# Designing a helical minibinder against a Massilia DUF6985 protein

This site on a DUF6985 domain-containing protein from Massilia posed a problem of mixed chemistry. Leucines and phenylalanines lay among acidic side chains and arginines, so a binder had to cover greasy patches while accommodating the charges beside them.

Target sequence: MTTLTDNIIGELSFNHTWSRPYQICFFDELMDVRLSLAGDETGFIQENQRSAYAHFNANLDFHLKTAEAAIFKYYLSVCYEYRERFGSEFADRMAPIITQEKELKILIKPTTVLIQESFDSDERIVGLLYDCSWDTSLGLAVKFINENIDEVGPQDIIL

Starting 75-residue minibinder: MREKVEMFERQTDLLFWKRAEQLAKDLREARRAERAGDADEADIYRFQIRDGLRRAPPRVAIALERRLPEFLASL

Predicted starting complex, target first:
């Protein structure tokens, strides 16, 4: 198991990404997730990835709450499309109609804070990754660029 | 230029592993439902596997088609 210790991010181990345990607040509940930094096993963390971690971690609770609201808006916009795909038998289980943001708590589960690589040394790219009931194959992600939400959608948007 | 190509290749590999991982979770859920005798639930997860493969981004579609059975067997 390859490991490295970064002065800013801490001790990381490699398994497809450089990762370590991490905690976030999810709908007012502390959750254990993975902090993952894209890269290769023979390379080092990019400076913009360290900067992305530092900026995001400094306002973590704000970004997480902002993401929750954005996911709610996103889900309302795609809910009926997913319901049509499931059909009347499974739509209520997999893609229920909801009216309150807090109802997302039982539909999604945070798994990963991903810090992506970027060609632009001034660009900070962070993704919040979730499992979600309505899309078990592609999942859910909130993509941030320079601490602003750029897109909400399947995890492909950040990968 | 070389650095950009290497980064794109790493991002493609990560996408492959994330997609494979999610499909493996769906397969485990389908098998769990089958063991419990819940054929309808098993069918929805097997649908999600087919649908996920159908929606595979072009850059990983060939790799998923070729390597997914081997990957799922290892999980």
């Amino acid at each position: 198991m390859t490991t490295l210790t970064d002065n800013i991010i801490g001790e990381l181990s490699f398994n497809h990404t450089w990762s370590r345990p991490y905690q976030i607040c999810f709908f007012d509940e502390l959750m254990d997730v993975r902090l993952s930094l894209a890269g290769d096993e023979t390379g080092f963390i990019q400076e913009n990835q360290r900067s992305a971690y530092a900026h995001f971690n400094a306002n973590l609770d704000f970004h997480l709450k902002t993401a929750e609201a954005a996911i709610f808006k996103y889900y309302l916009s795609v809910c009926y499309e997913y319901r049509e795909r499931f059909g009347s038998e499974f739509a209520d289980r997999m893609a229920p109609i909801i009216t309150q943001e807090k109802e997302l708590k039982i539909l999604i589960k945070p798994t990963t804070v991903l810090i992506q690589e970027s060609f632009d040394s001034d660009e900070r790219i962070v993704g919040l990754l979730y499992d979600c009931s309505w899309d078990t194959s592609l999942g859910l992600a909130v993509k941030f660029i320079n601490e602003n939400i750029d897109e909400v959608g399947p995890q492909d948007i950040i990968l | 230029m070389r650095e950009k190509v290497e980064m794109f290749e790493r991002q493609t590999d990560l996408l492959f592993w994330k997609r494979a991982e999610q499909l493996a979770k769906d397969l485990r859920e389908a098998r769990r439902a089958e063991r419990a005798g819940d054929a309808d639930e098993a069918d929805i997860y097997r649908f999600q596997i087919r649908d996920g493969l159908r929606r595979a981004p072009p850059r990983v579609a060939i790799a998923l088609e070729r390597r997914l059975p081997e990957f799922l067997a290892s999980l």

Every structure and binding outcome here was predicted computationally, and none was measured. Each design applied swaps to the binder that was then the running best.

## 1. R10F, W17F, E41Q

Binder Arg10 formed salt bridges with target Asp40 and Glu117, Trp17 rested on target His16, and Glu41 paired with target Arg93. Introducing these swaps gave no real shift in predicted binding, so the start remained the running best. Phe10 found no steady partner, Phe17 kept the histidine contact, and Gln41 hydrogen-bonded to the arginine, which binder Asp38 now paired with. Arg10's salt bridges appeared dispensable.

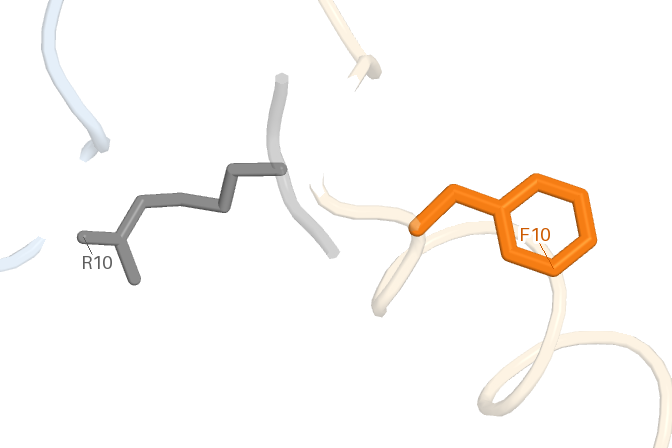
R10F, with no target residue near enough to draw; close-ups show old side chains in gray, new ones in orange and target residues in blue. Dashes in these pictures mark polar contacts in a single prediction; the text follows the consensus of the predictions, so the two can differ.

## 2. M7L, D40G, Q48N

Binder Met7 lay on target residues 117–119, Asp40 touched target Phe90, and Gln48 packed against target Phe86 while hydrogen-bonding to Thr136 and Ser137. The model's estimate was that these swaps weakened binding. Leu7 lost target Ser118, Gly40 only grazed Phe90, and Asn48 kept just the Thr136 bond. Shorter reach at 48 was a plausible cause, though not isolated.

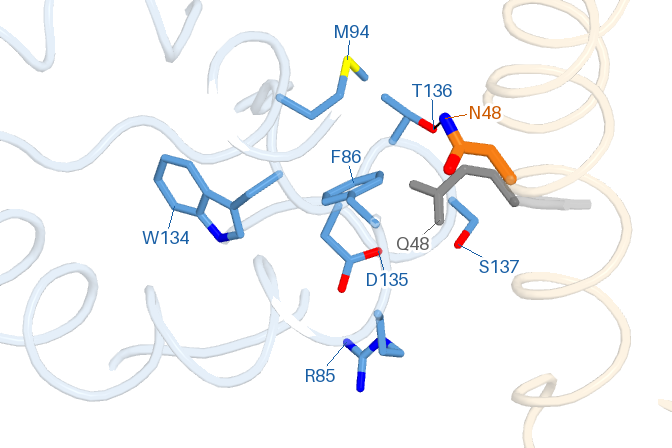
Q48N beside target Phe86, Thr136 and Ser137.

## 3. D40N, E41Y, Q48H

Binder Asp40, Glu41 and Gln48 met target Phe90, Arg93 and the Phe86/Thr136/Ser137 patch, respectively. This variant of the running best was predicted to be a weaker binder. Asn40 had no steady contact, Tyr41 leaned on Arg93, and His48 packed without glutamine's hydrogen bonds. Suspicion again fell on 48, but the other swaps could have contributed.

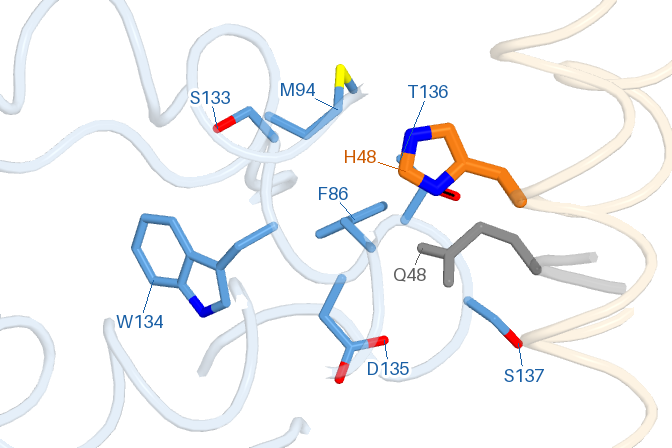
Q48H beside target Phe86, Thr136 and Ser137.

## 4. L15I

Leu15, in the binder's first helix, packed against target Asp156 and Leu159. The model said isoleucine left the interface about as strong, and it was not kept. It touched only Leu159, suggesting that nonpolar contact there was sufficient.

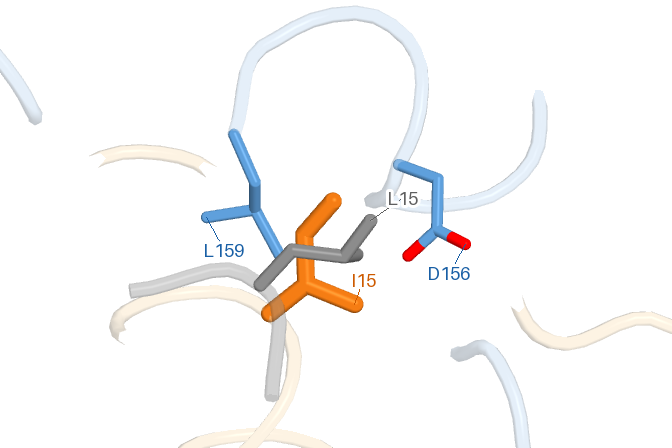
L15I near target Asp156 and Leu159.

## 5. M7I

Binder Met7 covered the target loop of Glu117, Ser118 and Phe119. Modeling suggested that, with isoleucine, the binder retained its affinity. Ile7 missed Ser118 but held the others, so the serine contact seemed to matter little.

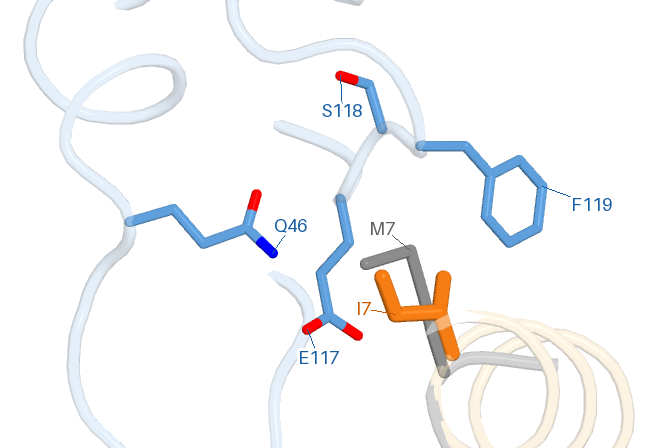
M7I near target Glu117, Ser118 and Phe119.

## 6. D40S

Asp40, in the binder's second helix, touched target Phe90 and sat near the like charge of Glu89. The model suggested that serine left affinity about where it was. Ser40 hydrogen-bonded to Glu89 and kept the ring contact. The contacts did not explain why relieving the repulsion brought no gain.

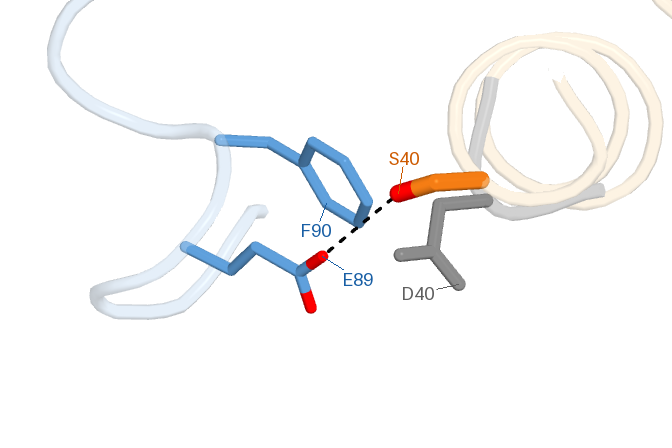
D40S near target Glu89 and Phe90.

## 7. L15E

Binder Leu15 lay against target Asp156 and Leu159. Introducing glutamate produced a decline in predicted binding. Glu15 still touched Leu159 but placed negative charge beside Asp156, and the binder's Pro57 and Arg59 lost their contacts with this stretch. Since isoleucine was tolerated, repulsion was the likely cause.

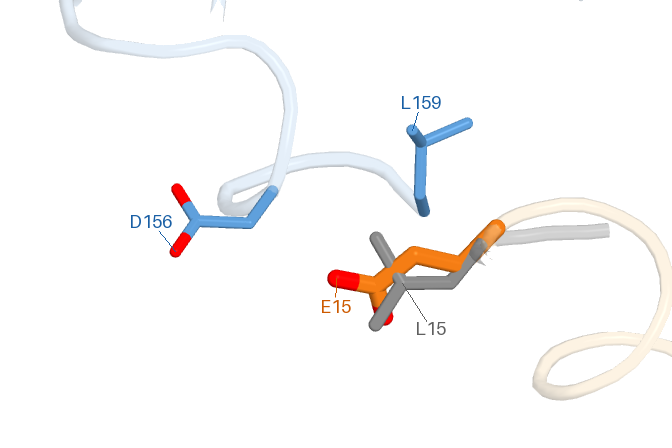
L15E near target Asp156 and Leu159.

## 8. L14F, L23E, D51E

Binder Leu14 nestled among target Thr17, Leu114 and Leu159, Leu23 skimmed target Ser137, and Asp51 paired with target Arg85. By the model's reckoning, these swaps weakened binding greatly. Phe14 lost Leu159, as did binder Lys18. Glu23 hydrogen-bonded to Ser137, and Glu51 had no steady partner. The ring may have been too bulky for its niche, although the swaps could not be separated.

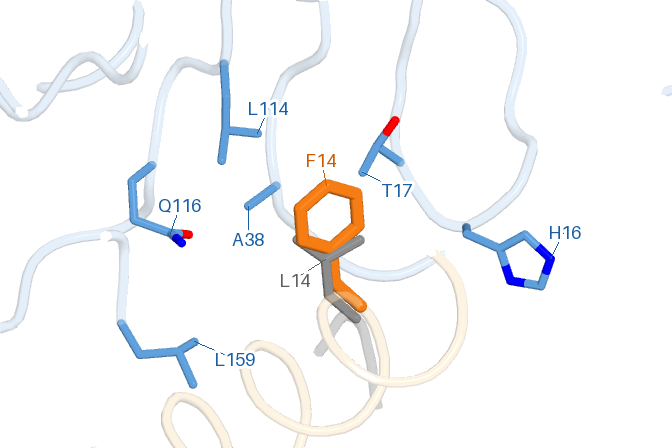
L14F among target Thr17, Leu114 and Leu159.

## 9. Q11Y, R19N, L23Q

Binder Gln11 touched target Gln116, Arg19 lay on target Leu138 while pairing with Asp156, and Leu23 brushed target Ser137. The variant was predicted to bind far more weakly than the running best. Tyr11 added contact with Leu159 and a hydrogen bond to Glu117's backbone, but Asn19 hardly reached the target and Gln23 made no steady contact. Shortening 19 may have outweighed the additions.

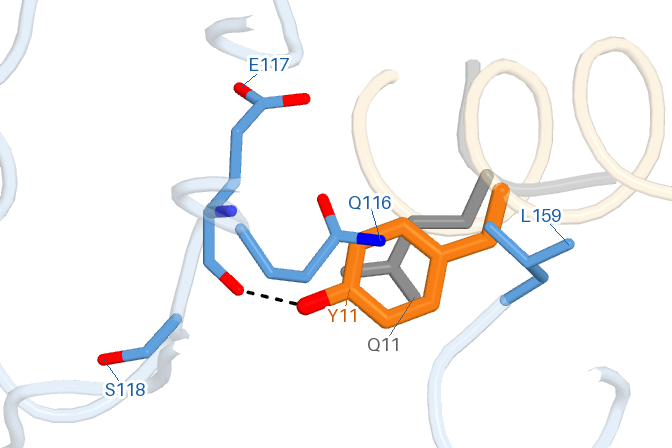
Q11Y near target Gln116, Glu117 and Leu159.

## 10. F47Y

Binder Phe47 only grazed target Arg85. According to the model, tyrosine left the interface intact. Its contact was equally marginal, and the added hydroxyl apparently found no partner.

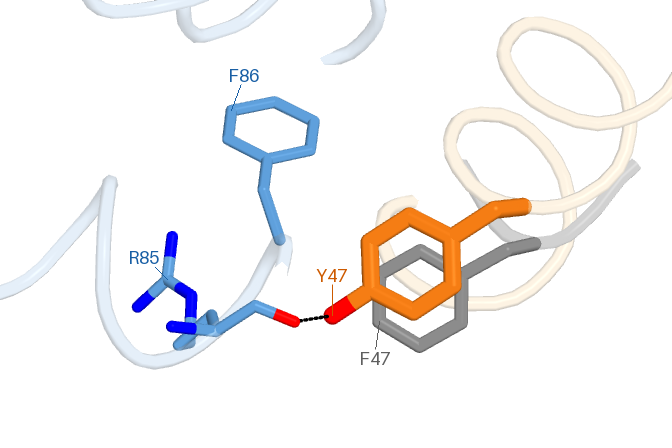
F47Y near target Arg85 and Phe86.

## 11. K18R

Binder Lys18 packed against target Leu159. Modeling suggested that affinity held steady with arginine. Arg18 also reached target Leu129 and hydrogen-bonded to Thr112, but these additions seemed to count for little. The starting binder was still the running best.

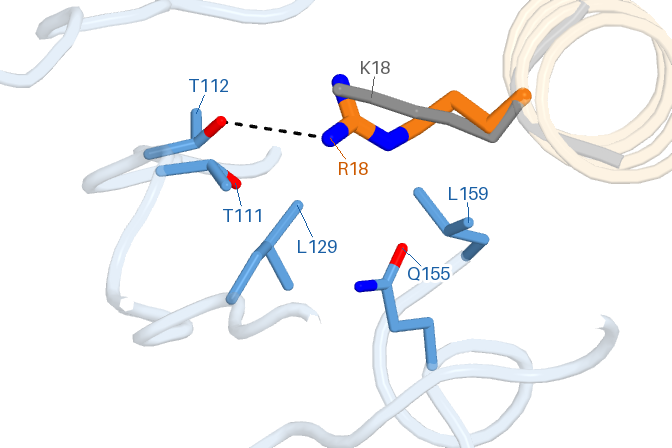
K18R near target Thr112, Leu129 and Leu159.

## 12. Q11R, L23I, E41Q

Binder Gln11 rested on target Gln116, Leu23 skimmed target Ser137, and Glu41 paired with target Arg93. The model suggested that these swaps left affinity higher than before, and all three entered the running best.

Arg11 kept Gln116, packed on Leu159 and hydrogen-bonded to the backbone of target Ile158 and Leu159. Ile23 had no steady contact, while Gln41 and binder Asp38 engaged Arg93 as in design 1. Arginine's long, donor-rich side chain suited backbone oxygens and offered a plausible explanation, but it was never tested alone.

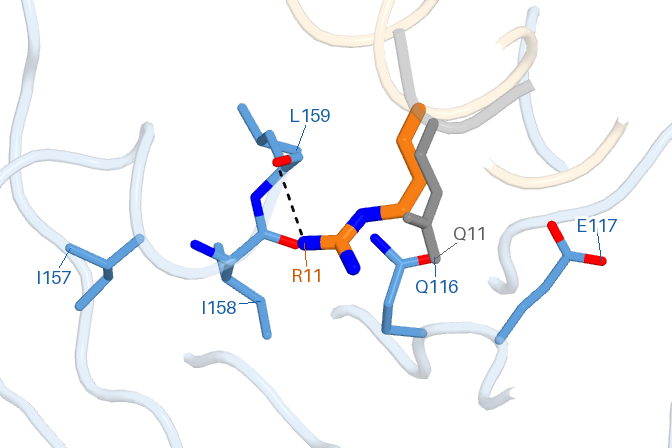
Q11R near target Gln116, Ile158 and Leu159.

## 13. R10N

Binder Arg10 packed on target Gly39 and paired with Asp40 and Glu117. Introducing asparagine brought no shift in predicted binding, and it was not kept. Asn10 made just a hydrogen bond to Glu117. As in design 1, the salt bridges seemed optional, perhaps because water competed for them.

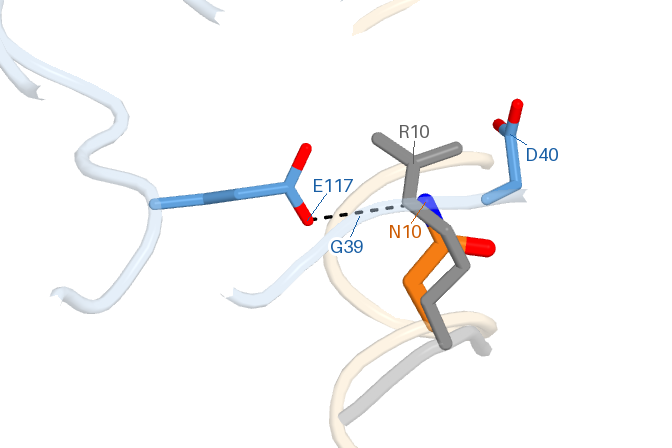
R10N near target Gly39, Asp40 and Glu117.

## 14. Q22L

In the running best, binder Gln22 touched target Thr136 and Ser137 and hydrogen-bonded to Thr136's backbone. The prediction was that leucine strengthened binding, and it was carried forward. Leu22 packed against Ser137 and Leu138. Binder Leu14 also regained contact with target Leu114, and Gln48 recovered its backbone hydrogen bond with target Ser137. Covering Leu138 was probably worth more than the surrendered hydrogen bond.

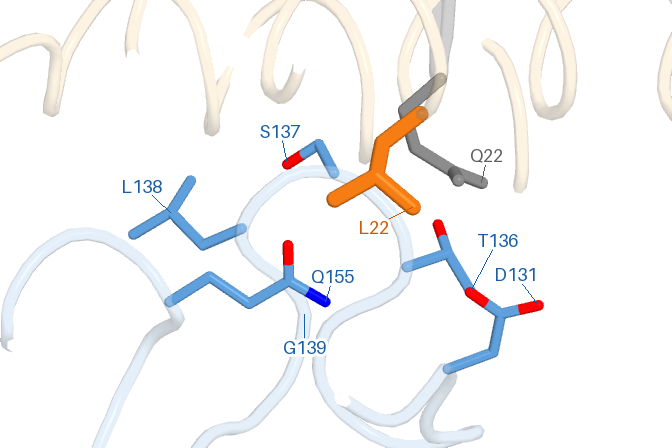
Q22L beside target Thr136, Ser137 and Leu138.

## 15. M7F

Binder Met7 lay across target Glu117, Ser118 and Phe119. The phenylalanine variant was modeled as about equally effective, and was set aside. Phe7 covered the same residues, though binder Arg11 and Leu14 shed some contacts. This loop seemed to accept varied hydrophobic shapes.

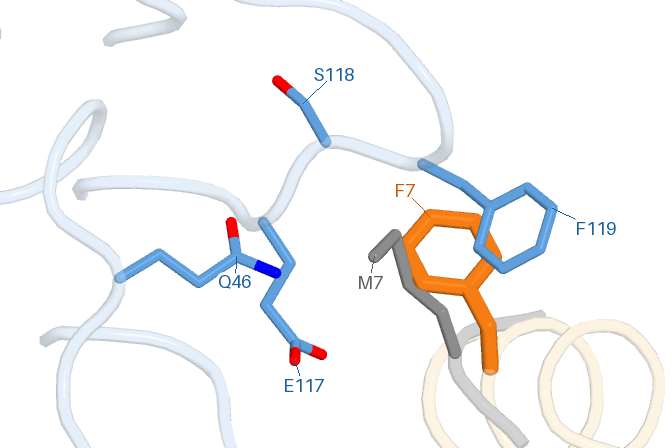
M7F against target Glu117, Ser118 and Phe119.

## 16. R19K

Binder Arg19 packed on target Leu138 and paired with Asp156. The model said lysine preserved the strength of the interface. Lys19 lost the salt bridge but still lay on Leu138 and hydrogen-bonded to its backbone. Set beside asparagine in design 9, this hinted that reach mattered more than the ion pair.

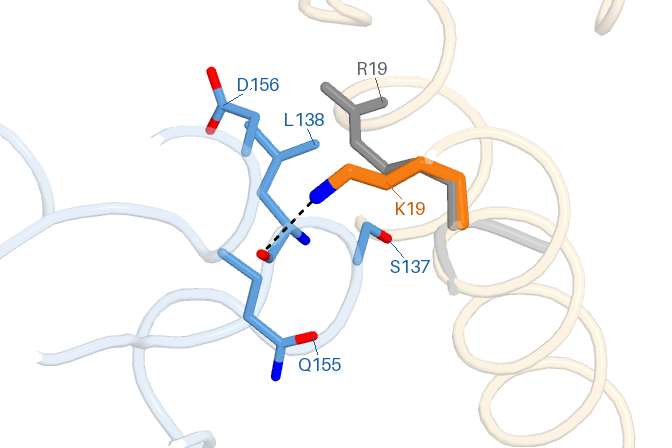
R19K near target Leu138 and Asp156.

## 17. M7L, L22R, I44V

Binder Met7 covered target residues 117–119, Leu22 lay on target Ser137 and Leu138, and Ile44 touched target Phe90 and Met94. Modeling suggested that the binder kept its affinity through these swaps, none of which was adopted. Leu7 held the same contacts and Val44 added Phe86. Arg22 preserved leucine's packing, paired with target Asp131 and hydrogen-bonded to the backbone of Thr136 and Ser137. Its carbon chain may have stood in for leucine.

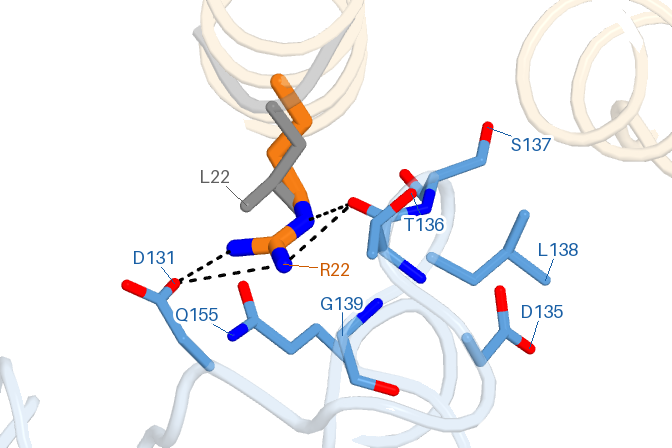
L22R near target Asp131, Thr136, Ser137 and Leu138.

## 18. L15M, K18A, D51Y

Binder Leu15 touched target Asp156 and Leu159, Lys18 also met Leu159, and Asp51 paired with target Arg85. The model put affinity about where it had been. Met15 and Ala18 kept those partners, while Tyr51 packed against Arg85 and hydrogen-bonded to it. Charge at 18 and 51 appeared unnecessary, at least in this combination.

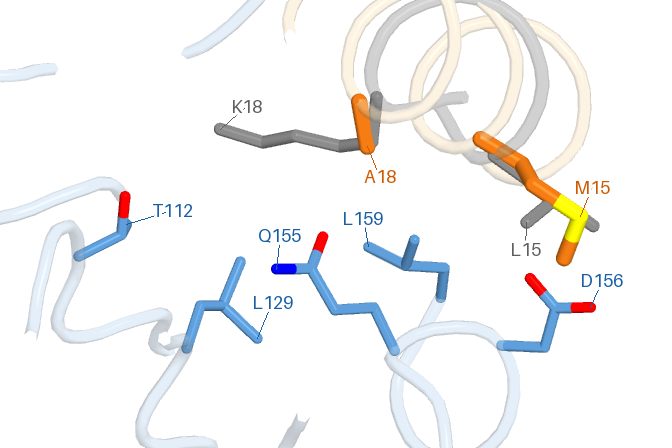
L15M and K18A near target Asp156 and Leu159.

## 19. D40A

Binder Asp40 still touched target Phe90 near Glu89. Introducing alanine left predicted binding essentially unchanged, and the running best stood. Ala40 kept the ring contact without the charge, suggesting, as serine had, that the repulsion cost little.

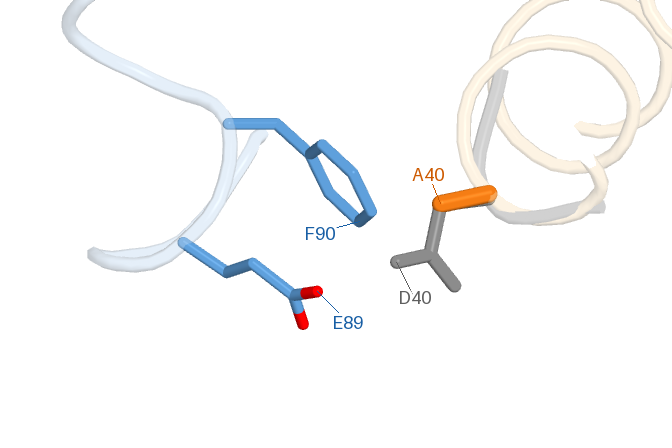
D40A near target Glu89 and Phe90.

## The final binder and what the target favored

Design 14 was the best overall, carrying Q11R, Q22L, L23I and E41Q. It was predicted to bind better than the start, with a confidently modeled interface.

Final sequence: MREKVEMFERRTDLLFWKRAELIAKDLREARRAERAGDADQADIYRFQIRDGLRRAPPRVAIALERRLPEFLASL

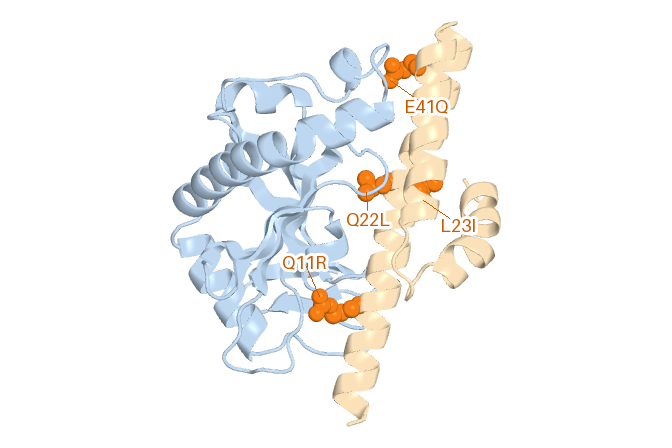
The final complex, with the target in pale blue, the binder in pale orange and side chains that differ from the start as orange spheres.

The predictions favored covering the target's Leu138 and Leu159. At binder position 22, leucine gave the only gain traceable to a single swap, and arginine made similar packing contacts in a combination that held level. Position 19 seemed to need a long arginine or lysine to reach Leu138. Around Leu159, the preferred arrangement was arginine at 11, leucine at 14 and a nonpolar residue at 15. On the binder's second helix, Gln48 looked worth preserving for its combined packing and hydrogen bonding.

Binder position 7 accepted several hydrophobic side chains. Swaps at 10, 18, 40 and 47 could be tolerated but offered no predicted gain. The clearest thing to avoid was an acid at 15, beside target Asp156. Phenylalanine at 14, asparagine at 19, glutamate or glutamine at 23, glutamate at 51, and asparagine or histidine at 48 also warranted caution, though each was disfavored only alongside other swaps.